Designing a minibinder for an ImmA/IrrE family metallo-endopeptidase

The target is an ImmA/IrrE family metallo-endopeptidase from Actinomycetes. Its binding site combines the edge of a beta strand with a neighbouring helical surface.

Target sequence: MAAKIVDGVIFICASLTQAARRSALGHELEHIDRGSEHDIPDSWFRRKEEQAVDIIAARKLIELDDLVEALTWTRGLPDRECAWELWTDVHTLTVRIAHLTPDERRYLSNELERRQL

Starting minibinder, 71 residues: MKLVRFKFKDGDEVRILITDDAYFISIPASKVSEVASLLLDFHFKDYEEALKAVESKPKEKDVEIVPEEVD

The two are predicted to dock like this:
């Protein structure tokens, strides 16, 4: 268990890398912000809440301009190094990219093209 | 063990207890939005590094940061 919330206290394993701790903390903070830190009995609603938390947390953890800079560093490769440059785990990076809005996707594409990537 | 407290003027506190095994973070739900970026910066690996990061930030917010050694 990398992180959890018990009785209103966030628990984060000290053995995680800094990027993994930041990603875990961002996810748990979003649960608190949405009021979903408690168990949801129904599995379908629980999965939907986890998906929503993932998407929103990834947007807060990775700013669009920072994503542009990290991809520039990795020459367009959204790999583990890219995630480390953003101080997140690969899952968070994957979610962020998968849920770019059409405007964000256009902006990112334009910036990478300008930088010849 | 080390304890860092973020004290607000309204009497609320965010508390971070740092142990060898885990970070324990107590935060009132009403303070999450206000301190999220500060707490995410506190993801540093050890107490001294975390304290330096917190001390280097502008102190224009309505929050007092109090680090303590706890045995």
């Amino acid at each position: 268990m990398a992180a959890k919330i018990v009785d209103g206290v966030i628990f984060i394993c000290a053995s995680l890398t800094q990027a993994a701790r930041r990603s875990a903390l961002g996810h748990e903070l979003e649960h608190i912000d949405r009021g979903s830190e408690h168990d949801i009995p129904d599995s379908w609603f629980r999965r939907k809440e986890e998906q929503a938390v993932d998407i929103i947390a990834a947007r807060k953890l990775i700013e669009l301009d920072d994503l542009v800079e990290a991809l520039t560093w990795t020459r367009g490769l959204p790999d583990r190094e890219c995630a480390w440059e953003l101080w997140t785990d690969v899952h968070t990076l994957t979610v962020r990219i998968a849920h770019l809005t059409p405007d964000e996707r256009r902006y990112l594409s334009n910036e990478l093209e300008r930088r010849q990537l | 063990m080390k304890l860092v407290r973020f004290k607000f003027k309204d009497g609320d506190e965010v508390r971070i207890l740092i142990t060898d095994d885990a970070y324990f973070i107590s935060i009132p739900a009403s303070k999450v939005s206000e301190v999220a970026s500060l707490l995410l910066d506190f993801h540093f690996k050890d107490y001294e590094e975390a304290l330096k990061a917190v001390e280097s930030k502008p102190k224009e917010k309505d929050v007092e940061i109090v680090p303590e050694e706890v045995d």

Every structure and outcome described here is a computed prediction, and none has been measured in the laboratory.

At the start, the binder's third strand and the loop before it form backbone hydrogen bonds with target I10, I12 and A14. The binder's first helix lies against target Q18, L25, L29, I32, D33 and L61. Each design below is made from, and compared with, the best one so far, called the current lead.

1. Problem: Binder I25 sits in the third strand. What does the larger side chain of I25→W do? Solution: Computed binding stays about level, so the starting design remains the current lead. Both residues make a backbone hydrogen bond with target I10. Tryptophan also rests against target L25, but the added contact brings no clear benefit.

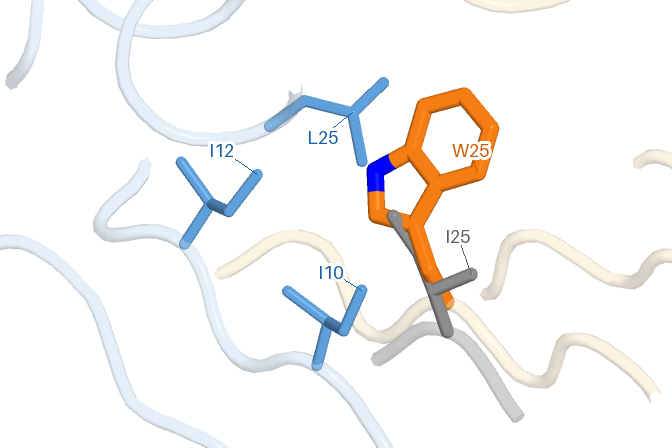
I25→W is shown with target I10, I12 and L25, with the old side chain gray, the new one orange and target residues blue. Each close-up shows one of several predicted models, with close polar atoms joined by dashes; the text counts only contacts that most of the models share.

2. Problem: What happens when D21→N removes a negative charge from the binder loop before that strand? Solution: The predicted effect is neutral, and aspartate stays. Either residue forms a hydrogen bond with target A14 through backbone atoms alone, which may explain why the charge matters little.

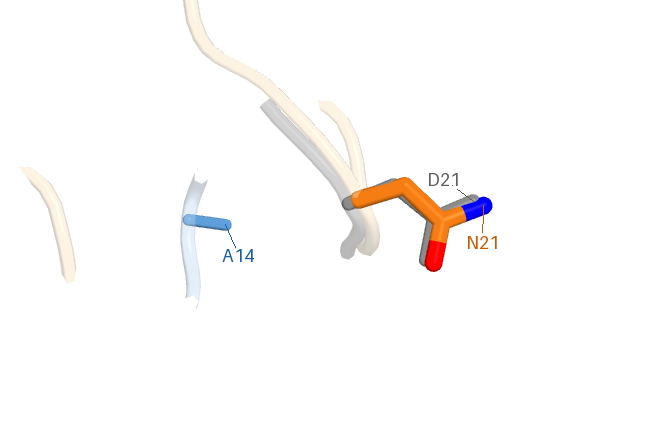
D21→N is shown beside target A14.

3. Problem: How does I25→K, which puts a positive charge in the binder's third strand, fare? Solution: This design is predicted to bind far worse and is set aside. Isoleucine pairs with the backbone of target I10, whereas the lysine variant cannot be placed reliably on the target. Since tryptophan is tolerated, a plausible reading is that this position needs a nonpolar side chain, because burying a charge is costly.

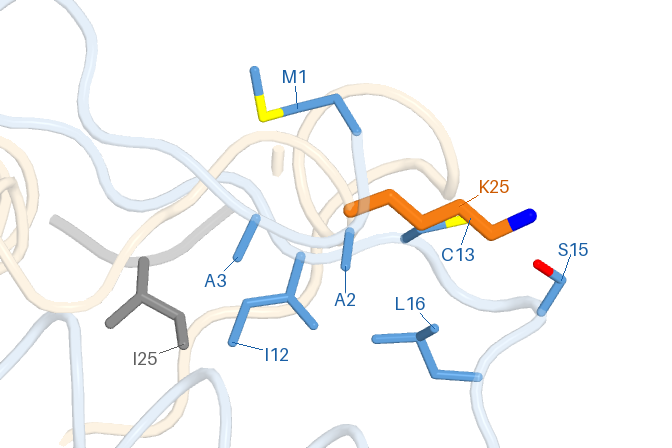
I25→K is overlaid on the earlier design's pose, with target residues including I12, C13, S15 and L16.

4. Problem: Binder A36 lies in the first helix. What follows from A36→R? Solution: The substitution is predicted to improve binding, and this design becomes the current lead. Alanine only grazes target L29, while arginine lies against target K60. Both are positively charged, so the benefit may come from contact along their long hydrocarbon stems. Binder K45 also gains a hydrogen bond to the backbone of target A14.

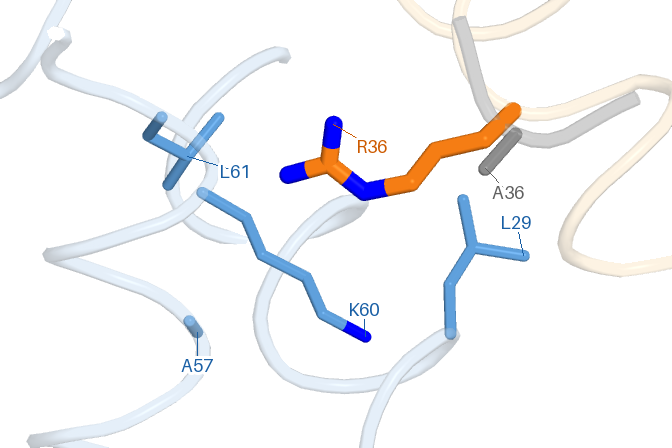
A36→R is shown among target L29, A57, K60 and L61.

5. Problem: Farther along the helix, what does H43→V do by exchanging a polar ring for a small branched group? Solution: Computed binding goes up, and valine joins R36 in the current lead. Histidine hardly reaches target Q18, but valine settles against target R21 and L25, and its backbone forms a hydrogen bond with R21. A nonpolar group probably suits the leucine and the arginine's stem. Binder F44 also shifts its packing from target R21 to Q18 and A19 and gains a backbone hydrogen bond to Q18, while binder K45 loses its bond to target A14.

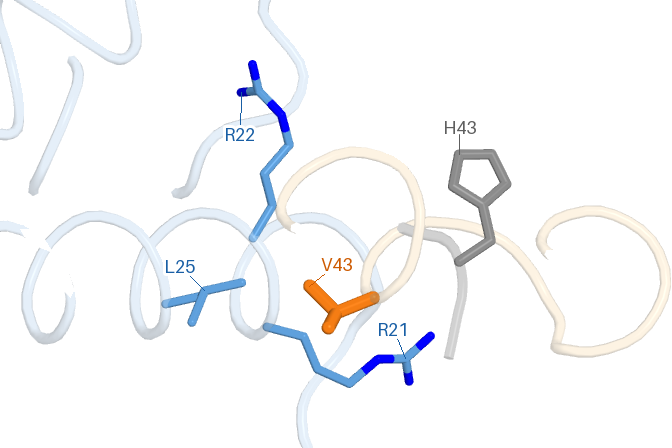
H43→V is shown with target R21, R22 and L25, with the old binder overlaid on the new pose.

6. Problem: What if V43→D makes the same helix position acidic? Solution: The predicted effect is negative, so valine stays. Aspartate holds no stable contact with the target, giving up valine's hydrogen bond to target R21 and its packing with R21 and L25. Binder F44 moves back from target Q18 and A19 to R21. Despite the nearby arginine, this spot seems to prefer a nonpolar partner.

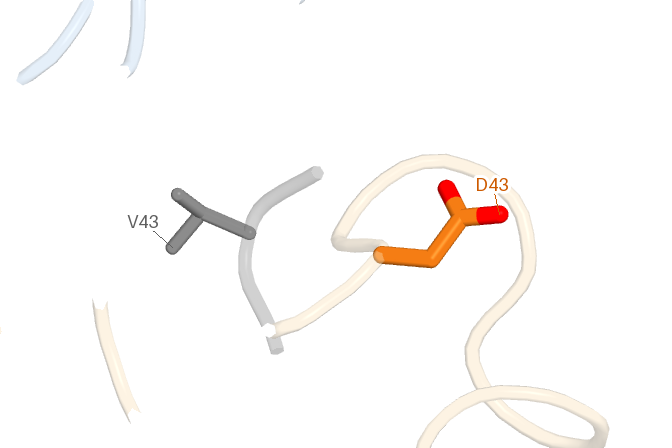
V43→D is shown with the old binder overlaid on the new pose and no target residue near enough to draw.

7. Problem: Does enlarging an aromatic ring in the binder's third strand, with F24→W, change anything? Solution: The design is predicted to bind about as well, and phenylalanine is retained. Both rings cover target V9 and F11, so the larger one finds no new partner.

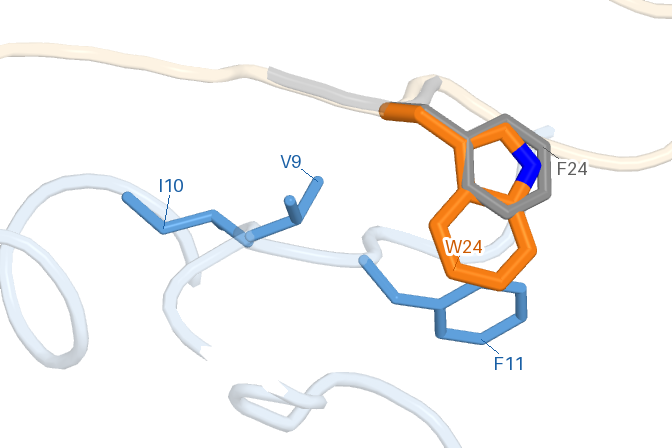
F24→W is shown against target V9, I10 and F11.

8. Problem: What comes of R36→S, which places a short polar side chain in the binder's helix? Solution: Computed binding goes down, and the current lead keeps arginine. The contact with target K60 gives way to a faint touch on target L29, much as with alanine, suggesting that reach matters. Binder V32 also loses target L29, and binder F44 loses its contact with target A19 and its backbone hydrogen bond to R21.

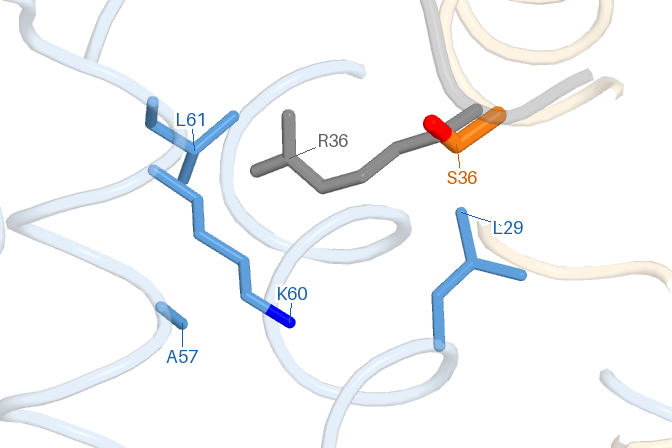
R36→S is shown with target L29, A57, K60 and L61.

9. Problem: How does the helix respond to the longer nonpolar side chain of V43→L? Solution: Predicted binding is essentially unchanged, and valine remains. Leucine keeps the backbone hydrogen bond to target R21 and the contact with target L25, but leans on target I12 in place of R21. Binder I25, meanwhile, loses contact with target L25. Either aliphatic side chain appears to serve.

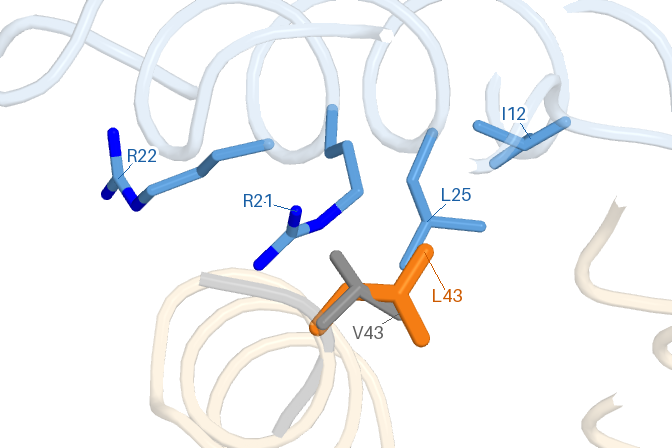
V43→L is shown among target I12, R21, R22 and L25.

10. Problem: Binder K45 is in the loop after the helix. What is the effect of K45→L? Solution: There is little predicted change, so lysine stays. Lysine only brushes target Q18 and R21, and leucine only R21, which suggests a peripheral position. Binder F44 loses its backbone hydrogen bond to target R21 at no evident cost.

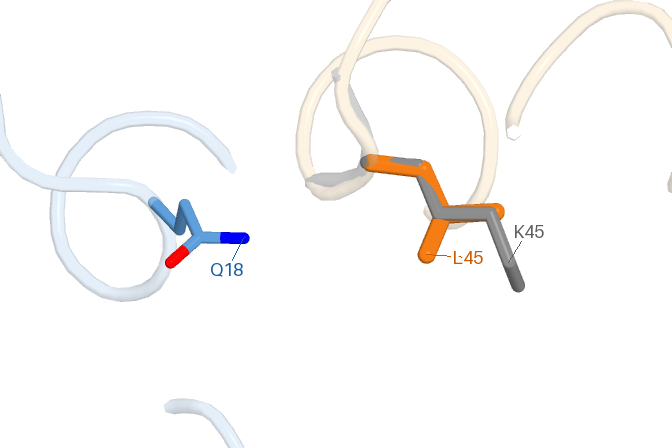
K45→L is shown near target Q18.

11. Problem: What happens when I27→V trims a carbon from the binder's loop between strand and helix? Solution: The predicted effect is positive, and V27 is carried forward with R36 and V43. Isoleucine presses on target L29, whereas valine only skims target I10, L29 and I32. Elsewhere, binder I25 gains contact with target I10, and binder A29 with target I32. Against that, binder V32 loses target L29, and binder F44 its backbone bond to target R21. The smaller residue may let its neighbours settle closer, though these mixed changes leave the cause uncertain.

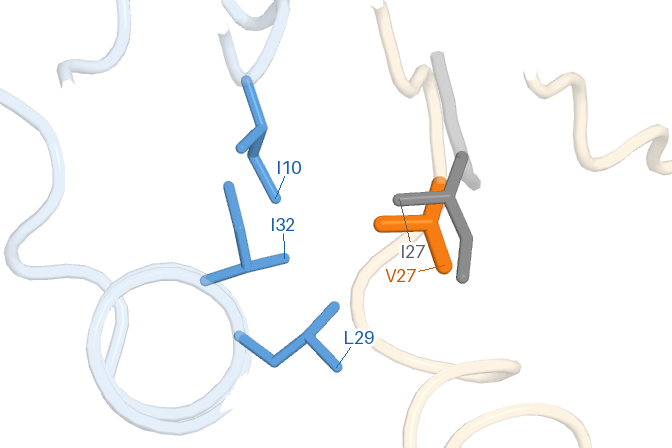
I27→V is shown with target I10, L29 and I32.

12. Problem: Binder F44 ends the helix near target R22. How does the acidic substitution F44→E fare? Solution: It is predicted to impair binding and is not kept. Phenylalanine contacts target Q18, A19, R22 and W87. Glutamate keeps the backbone hydrogen bond to Q18, still touches R22 and W87, and adds a salt bridge with R22, but it loses the packing against Q18 and A19. The charge pair apparently cannot replace the ring's broad coverage.

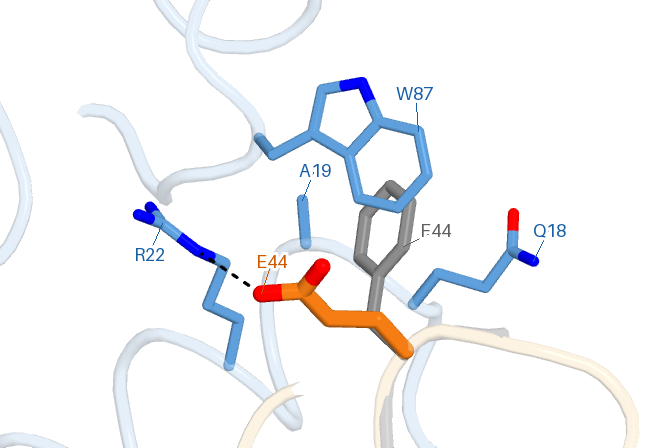
F44→E is shown among target Q18, A19, R22 and W87.

13. Problem: With V27 now in the binder, what does V43→D do in the helix? Solution: The design is again predicted to bind worse, and valine stays. Aspartate loses valine's contacts with target R21 and L25. Binder D41 gains a salt bridge with target R22, and binder L39 and F44 meet target L29 and R21, respectively. These gains seem insufficient, as binder I25 and A29 lose their packing on target I10 and I32, and binder F44 its hydrogen bond to target Q18.

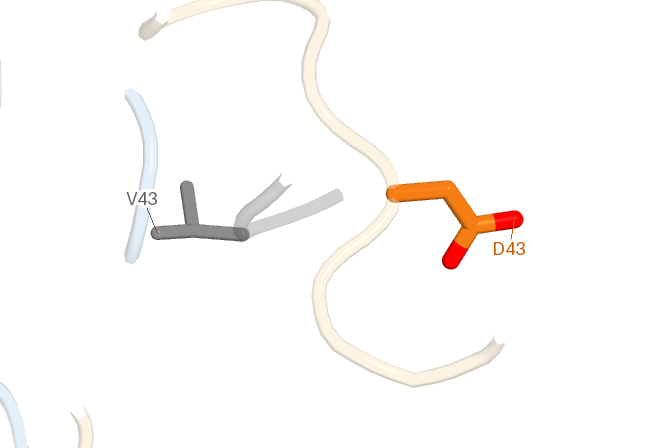
V43→D is shown with the old binder superimposed on the new pose, without any target residue in drawing range.

14. Problem: Binder R36 faces the positive target K60. What does reversing its charge with R36→E do? Solution: Computed binding goes down, so arginine is retained. Glutamate rests on target L29 instead of K60 and forms no salt bridge. Binder V32 regains target L29, while binder F44 loses target A19. As with alanine and serine, failing to engage the lysine may be the shortcoming.

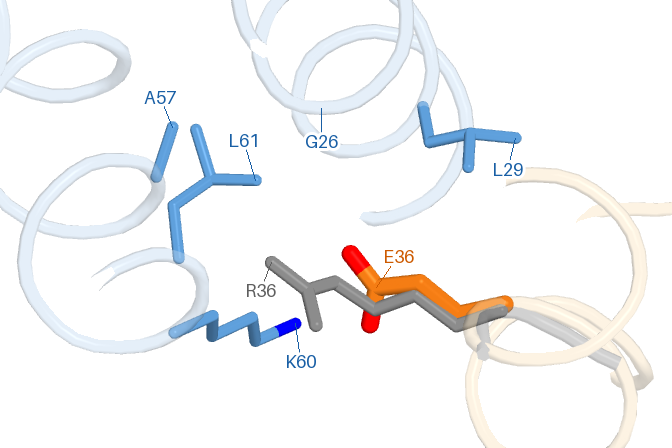
R36→E is shown with target G26, L29, A57, K60 and L61.

15. Problem: What happens when F24→V removes the ring from this strand position? Solution: Predicted binding holds roughly steady, and the current lead is unchanged. Valine keeps target F11 but loses target V9, while binder A22 and I25 lose their packing on target F11 and I10, respectively. The contacts do not explain why these losses cost so little.

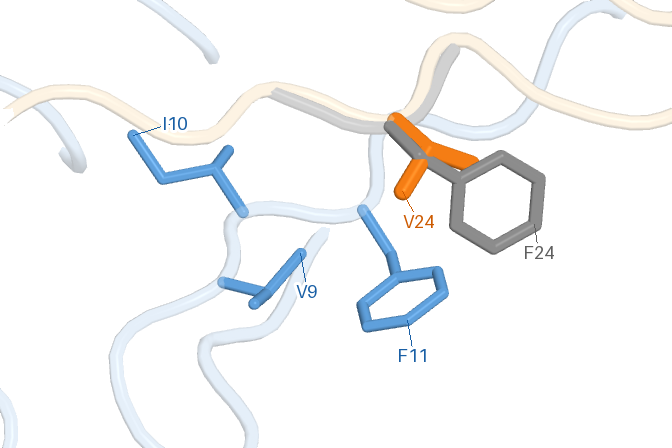
F24→V is shown against target V9, I10 and F11.

16. Problem: How does F44→K, a flexible positive side chain at the helix end, compare? Solution: The predicted effect is negative, and phenylalanine stays. Lysine preserves the backbone hydrogen bond to target Q18 and the contact with W87, but no longer packs against Q18, A19 or R22. Binder I25 and A29 also lose their packing on target I10 and I32. Since both charges fare worse here, loss of the ring's surface is a likely shared cause.

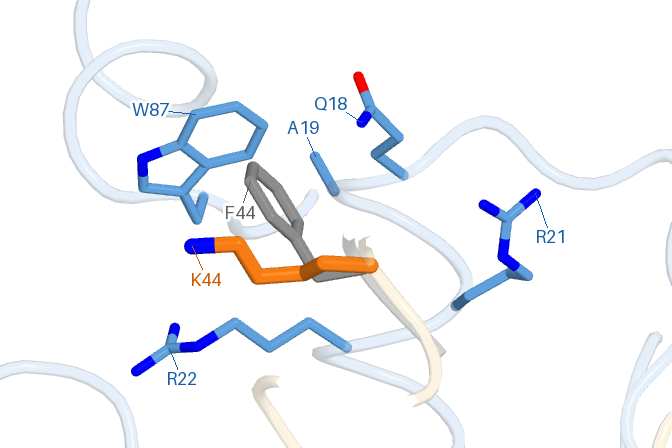
F44→K is shown among target Q18, A19, R21, R22 and W87.

The best design overall is design 11, which carries A36→R, H43→V and I27→V. It is predicted to bind far better than the start, and its interface is modelled with confidence.

Final sequence: MKLVRFKFKDGDEVRILITDDAYFISVPASKVSEVRSLLLDFVFKDYEEALKAVESKPKEKDVEIVPEEVD

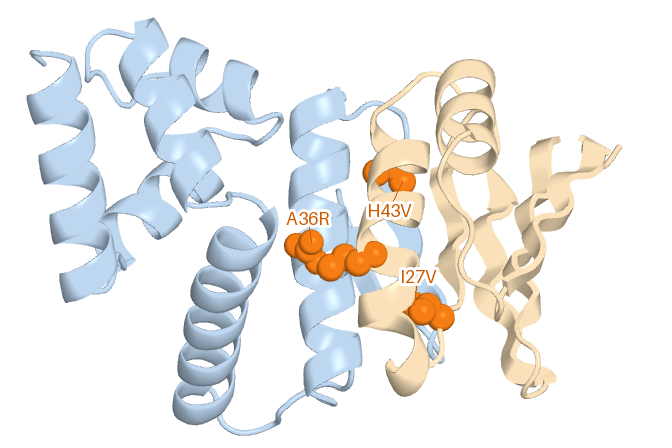
The final complex shows the target in pale blue and the binder in pale orange, with side chains that differ from the start as orange spheres.

The predictions favor a binder that pairs with the target's strand and covers the adjacent helical surface. Binder D21, Y23 and I25 supply backbone hydrogen bonds to target A14, I12 and I10. Binder position 25 accepts isoleucine or tryptophan, while positions 21, 24 and 45 tolerate the substitutions tried. In the binder's connecting loop, valine is favored over isoleucine at 27.

Along the binder's helix, A29 and V32 meet target I32, and L40 lies against target R22, L25 and L61. The predictions favor a long arginine at 36 to reach target K60, valine or leucine at 43 against target L25, and phenylalanine at 44 to span target Q18, A19, R22 and W87. They disfavor lysine at 25 most strongly, along with alanine, serine or glutamate at 36, histidine or aspartate at 43, and glutamate or lysine at 44. Even beside this target's positive residues, close packing appears to count for more than an opposite charge.